# Mutational analysis of a minibinder against a transcobalamin-like domain

A threonine in a target loop was the most distinctive residue of this site, meeting the starting binder through both backbone hydrogen bonds and packing. The target was a transcobalamin-like C-terminal domain-containing protein from Loigolactobacillus, and the binder was a helical protein of 65 residues. All structures and effects on binding came from prediction and are presumably reasonable estimates, but none was measured.

Target sequence: MQKLVKITTIFTLSVGLLGASAQPVAAAKAKTVKAQITLTVDHKKVSTKKVTTTSKQTLMKVMKQHYQIKEDNGMITAINGHKQNTKAQKYWLYKINGKDATKGAAATYLKNNDKVSFTLNASK

Starting binder: GPEAEFVSRMRSALERLRKYIDSPRLSPDDRAFAREVFKDSSDEALKYFSRSALFRLEAIVERVQ

That threonine, T102, lay in the target's D100–G104 loop, which faced binder residues 48–53. Binder helix 4 also rested on target Y91 and L93, and helix 1 on target D72, N73 and M75. Each variant was made from the best design so far and compared with it. All mutations were in the binder.

## F6->W, Y48->L, S50->A and S52->H

Computed binding fell sharply, and no reliable pose emerged. Alanine removed the hydroxyl through which loop residue S50 had bonded to the backbone of target A101 and T102. That loss was a plausible cause, but the side chains facing target M75, A107 and D100 changed too.

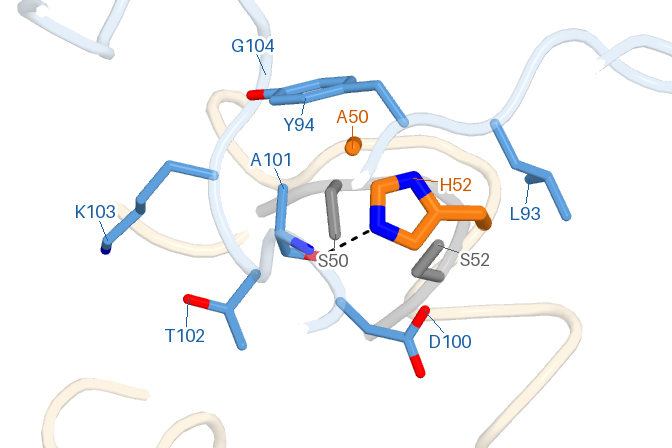
S50->A and S52->H near target D100–G104, with old side chains in gray, new ones in orange and target residues in blue. Throughout, dashed lines are the polar contacts of just the one model drawn; some don't hold up in repeat predictions, and the text doesn't count them.

## F49->L and S52->T

This pair was predicted to be deleterious. In the binder loop, the smaller leucine still touched target K103 but no longer T102, while threonine at the start of helix 4 kept serine's contact with target D100. Binder D40 lost its salt bridge to target K103, and binder E3 gained a hydrogen bond to target N73.

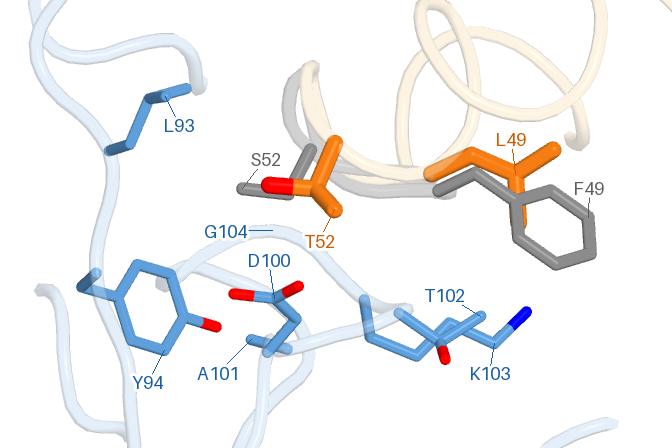
F49->L and S52->T beside target D100, T102 and K103.

## F6->L and S50->L

The variant was far less likely to bind, by the model, and could not be placed confidently. F6 in helix 1 had lain against target M75. Leucine at 50 added bulk and had no hydroxyl, probably a poor match for the polar backbone of the target loop.

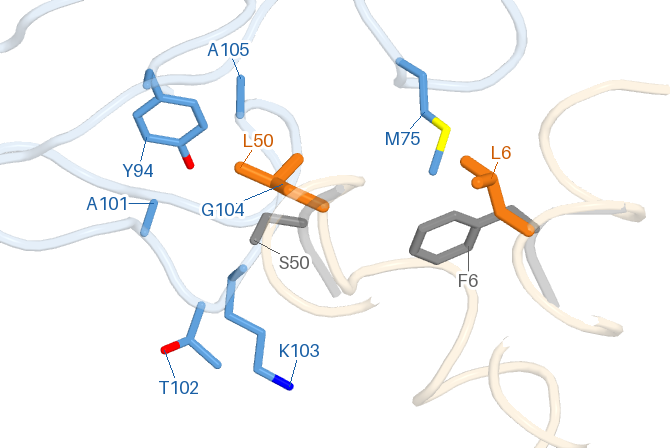
S50->L and F6->L near target T102 and M75, with the variant laid onto the earlier pose.

## R51->Q and F55->I

Predicted binding dropped steeply, leaving the pose uncertain. Both helix 4 residues had covered target Y91 and L93. Shortening them together may have weakened that hydrophobic contact, although their effects were not separated.

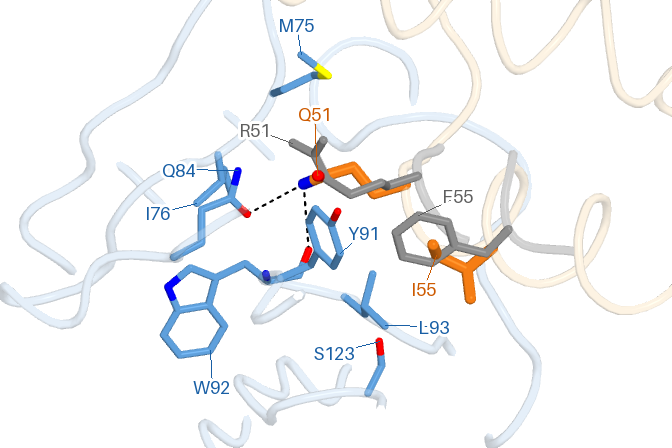
R51->Q and F55->I beside target Y91 and L93.

## P2->E, F49->H, S50->P and R51->P

These mutations were strongly deleterious in the model, which found no dependable complex. Proline lacks both the hydroxyl and the amide hydrogen of S50, and consecutive prolines could have distorted the entry to helix 4. Glutamate also introduced negative charge where P2 had touched target D72.

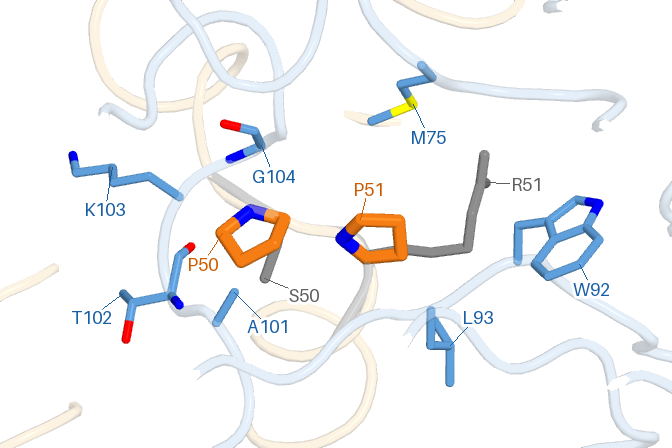
S50->P and R51->P near target L93 and T102, with the variant laid onto the earlier pose.

## F49->L, R51->M, S52->T and Q65->E

Computed binding went far down, without a settled pose. The variant repeated an unfavorable pair, replaced the arginine over target Y91 and L93, and altered the binder's last residue, which had no stable target contact. The contacts did not identify a cause.

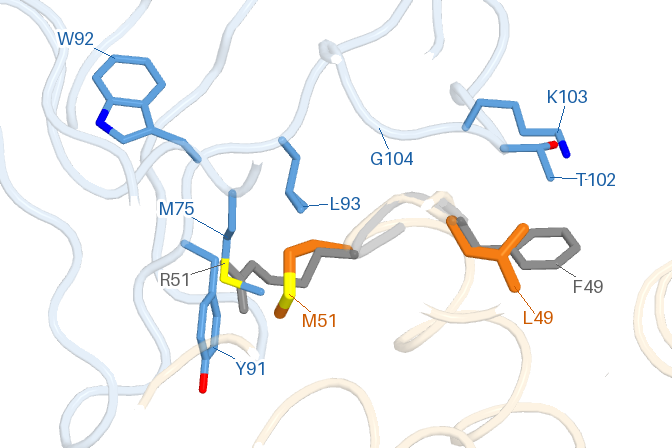
R51->M and F49->L near target Y91, L93, T102 and K103.

## P2->A and F33->Q

The model rated this variant less likely to bind. Alanine in helix 1 only grazed target D72, and glutamine in helix 2 lost the faint contact of F33 with target T102. Binder R51 gained a hydrogen bond to target Q84 and binder R56 a salt bridge to target D100, but the D40 bridge disappeared.

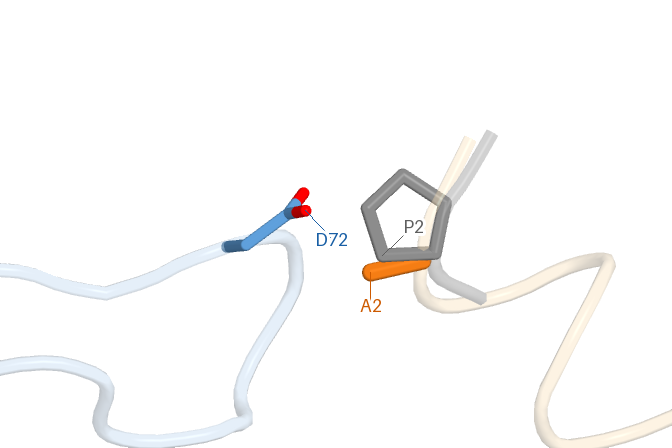
P2->A beside target D72.

## E3->F, R9->Y, Y48->F and F49->L

A large loss of binding was predicted, and the binder's position was unresolved. Helix 1 received aromatic rings where E3 had met target N73 and R9 had brushed target Y91. Two residues along the target loop changed as well, so no single mutation could be blamed.

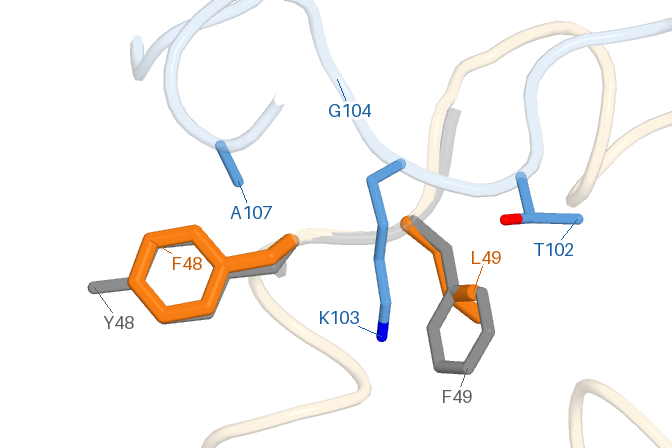
Y48->F and F49->L near target T102–G104 and A107.

## E3->M and S52->T

Computed binding rose greatly, and both mutations were carried forward. Whereas glutamate had touched only target N73, methionine packed against target D72, N73 and M75, and its backbone bonded to D72. A flexible, uncharged chain probably suited this acidic and partly hydrophobic patch. T52 stayed on target D100, while binder P2 and F55 reached target T77 and S123, respectively. The D40 salt bridge was lost, so it was evidently dispensable here.

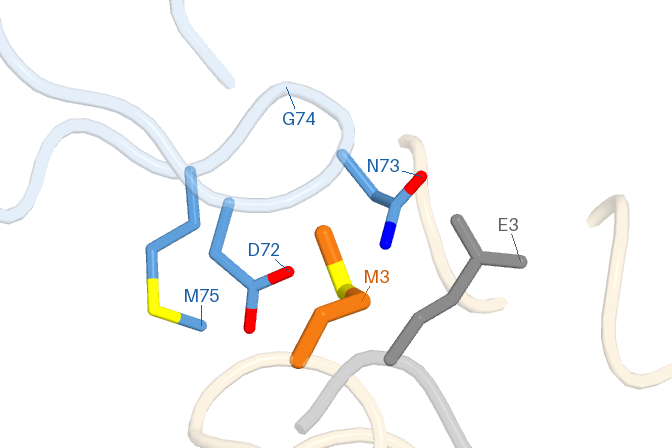
E3->M against target D72, N73 and M75.

## R9->W and F49->M

This combination was predicted to be highly deleterious and gave no trustworthy pose. Bulky tryptophan replaced a helix 1 arginine at the margin of target Y91, and methionine replaced the ring on target T102 and K103. Either could have been responsible.

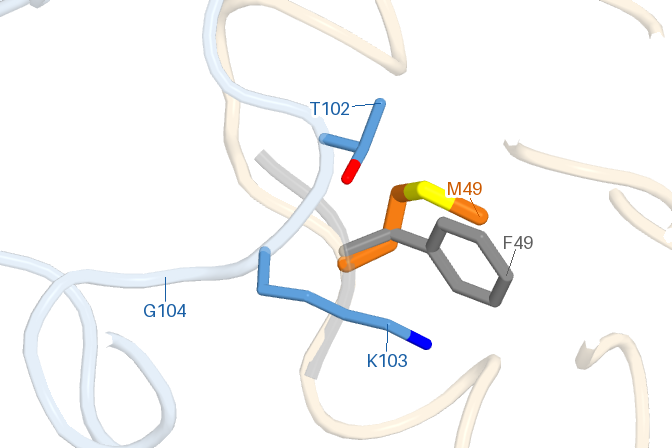
F49->M near target T102, K103 and G104.

## M3->E and R51->I

Modelled binding went down substantially. The restored glutamate hydrogen-bonded to target N73, but lost target M75 and brought its negative charge close to target D72. I51 kept the packing on target Y91 and L93 and added M75. Charge repulsion at position 3 was therefore a likely contributor, though it was not isolated.

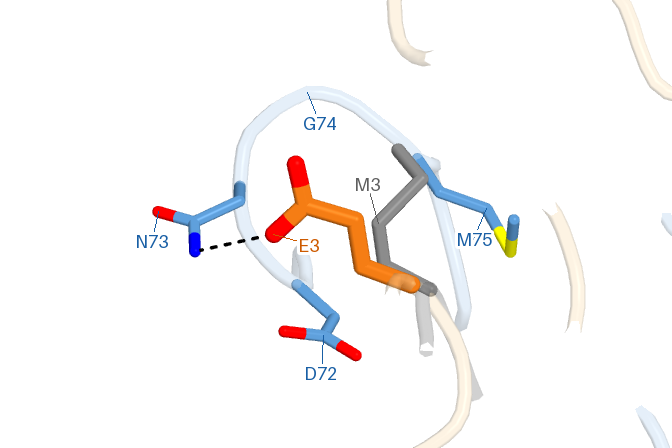
M3->E beside target D72, N73 and M75.

## E5->K, Y48->F, S50->V and F55->M

By the model, binding became much less likely, with no convincing pose. Valine could not reproduce the side-chain hydrogen bonds of S50. Any such penalty was confounded by a charge reversal in helix 1, near target T86, and by new side chains facing target A107, Y91 and L93.

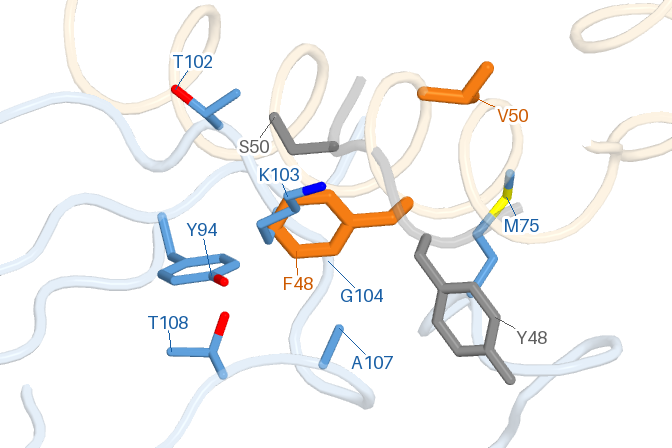
Y48->F and S50->V near target T102, G104 and A107, with the variant laid onto the earlier pose.

## F55->L

This single mutation was predicted to be neutral and was not retained. Leucine in helix 4 gave up target S123 but still covered target Y91 and L93, suggesting that the patch needed hydrophobic contact but no aromatic ring.

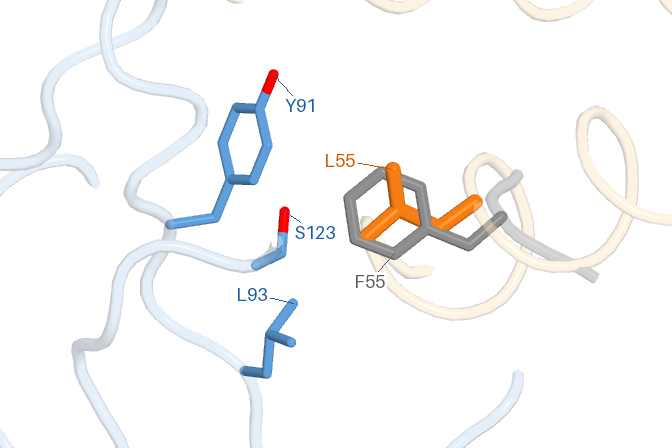
F55->L beside target Y91, L93 and S123.

## F33->Y

Computed binding went up, and this variant became the best design so far. In helix 2, phenylalanine had scarcely reached target T102. Tyrosine packed against target D100 and T102, and its hydroxyl bonded to the backbone of target A101, apparently supplying another polar anchor.

The pose also shifted. Binder D40 regained its bridge to target K103, and binder T52 met target L93 and bonded to the backbone of target Y94. In exchange, P2 lost its packing and M3 its backbone bond in helix 1.

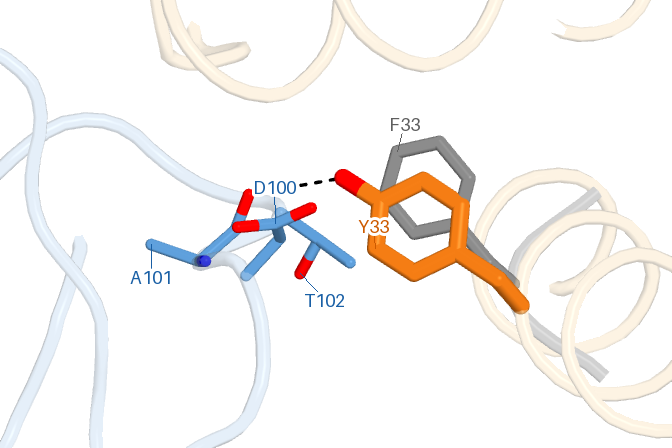
F33->Y beside target D100, A101 and T102, with the old binder laid onto the new pose.

## K47->L, Y48->F, F49->N and R51->Y

The predicted effect was severely deleterious, and no pose was reliable. K47 in helix 3 had made no lasting target contact, whereas R51 had packed on target M75, Y91 and L93 and bonded to target Q84. A rigid ring may have fitted that space poorly, but the changes along the target loop could also have mattered.

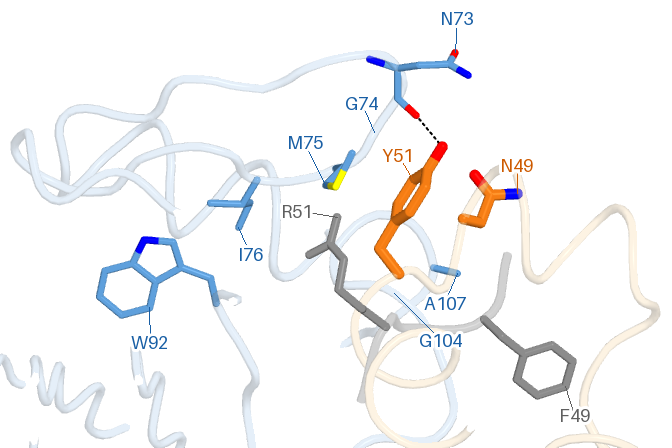
R51->Y and F49->N near target M75, W92 and G104.

## K47->P, Y48->K, F49->L and F55->V

Together these were predicted to be beneficial, and all were kept. P47 stayed clear of the target. K48 lost the packing on target A107 but preserved the backbone bond to target G104, which needs no particular side chain. L49 only skimmed the target loop, and V55 still covered target Y91 and L93. Binder E36 and S50 gained packing on target T102 and K103, respectively. Smaller side chains may have let the loop seat better, but no individual mutation could be credited.

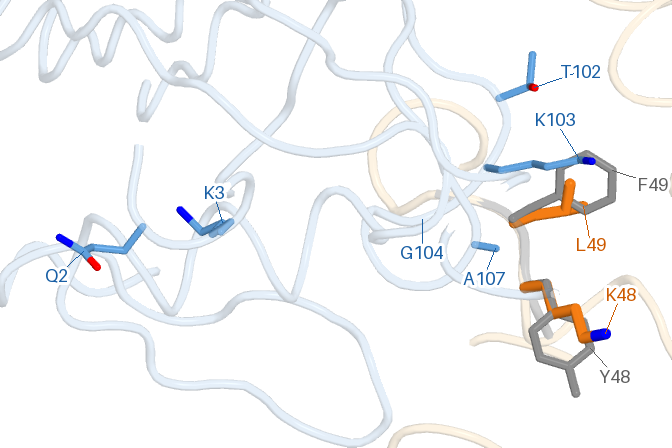
Y48->K and F49->L along target T102–G104 and A107.

## E36->L, K48->N, S50->D and A53->S

Computed binding declined markedly, and the pose moved. D50 kept the main-chain bond to target T102 but lost serine's side-chain bonds, probably because a carboxylate cannot donate to backbone carbonyls. S53 in helix 4 largely withdrew from T102, and helix 1 lost packing on target N73 and M75. New contacts of binder L36 with target D100 and binder N48 with target A107 did not compensate.

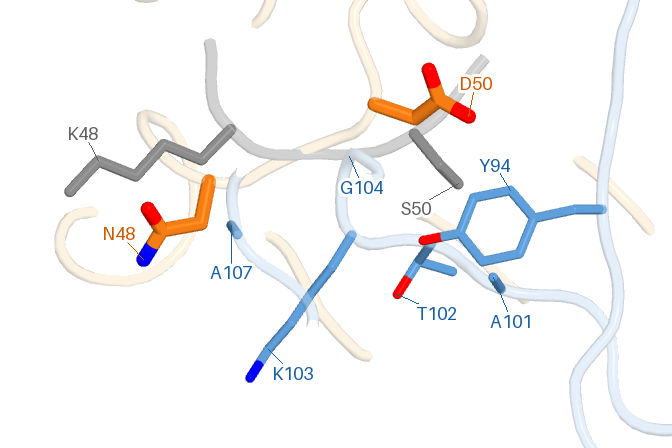
S50->D and K48->N near target A101, T102, G104 and A107.

## R51->M

Predicted binding was essentially unchanged, so arginine stayed. Methionine retained target Y91 and L93 and added M75, while binder P2 and M3 renewed contacts with target D72 and binder R9 bonded to target Y91. Position 51 thus appeared to rely on its long aliphatic chain more than its charge.

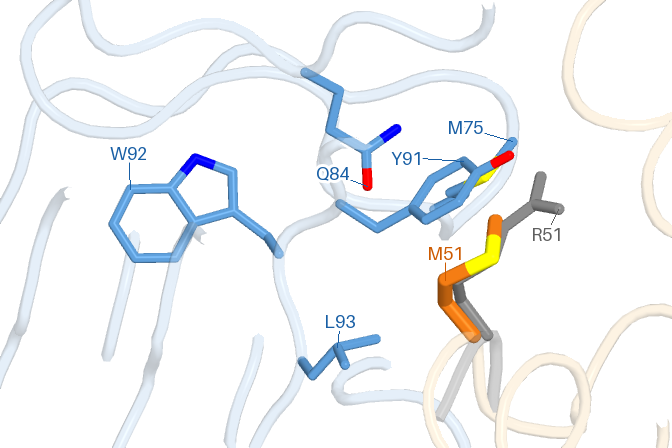
R51->M against target M75, Y91 and L93.

## R9->F, E36->Q, K48->R and V55->I

This variant was less likely to bind, by the model. F9 lost the marginal contact of helix 1 with target Y91, while Q36 and I55 kept their predecessors' partners. Binder R48 added packing on target A107, and binder R51 on target M75. These contacts did not explain the decline.

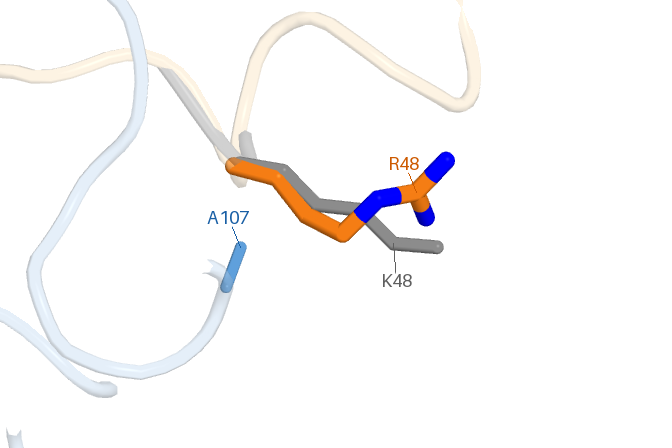
K48->R beside target A107.

## Final design

The best design overall carried E3->M, F33->Y, K47->P, Y48->K, F49->L, S52->T and F55->V. It was predicted to bind far better than the starting design, with a confidently modelled interface.

Final binder: GPMAEFVSRMRSALERLRKYIDSPRLSPDDRAYAREVFKDSSDEALPKLSRTALVRLEAIVERVQ

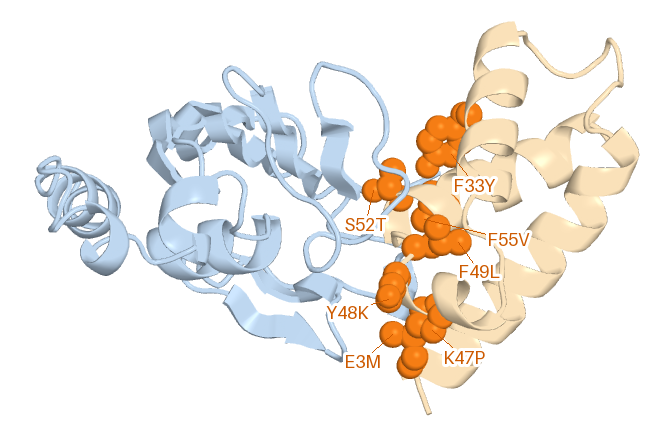
The final complex, with the target in pale blue, the binder in pale orange and side chains that differ from the start as orange spheres.

## What the predictions favor

The predictions favored small or hydroxyl-bearing partners for the backbone around target T102: serine at binder position 50 and tyrosine at 33. Every variant lacking S50 fared far worse in the model, although each carried other mutations. Binder E36, V37 and A53 enclosed T102, the backbone of residue 48 bonded to target G104, and T52 bonded to the backbone of target Y94. Binder D40 and R56 supplied opposite charges for target K103 and D100, respectively.

Target Y91 and L93 were best served in the model by a long, flexible chain at binder position 51, either arginine or methionine, and a hydrophobic residue at 55. Near target D72, N73 and M75, the preferred design placed methionine at binder position 3 alongside F6. Aromatic rings were not required at 48, 49 or 55.

The results argued mainly against replacing S50 or placing an acidic side chain beside target D72. Aromatic residues at binder position 9 also appeared only in variants with poorer predicted binding, though never as the sole mutation.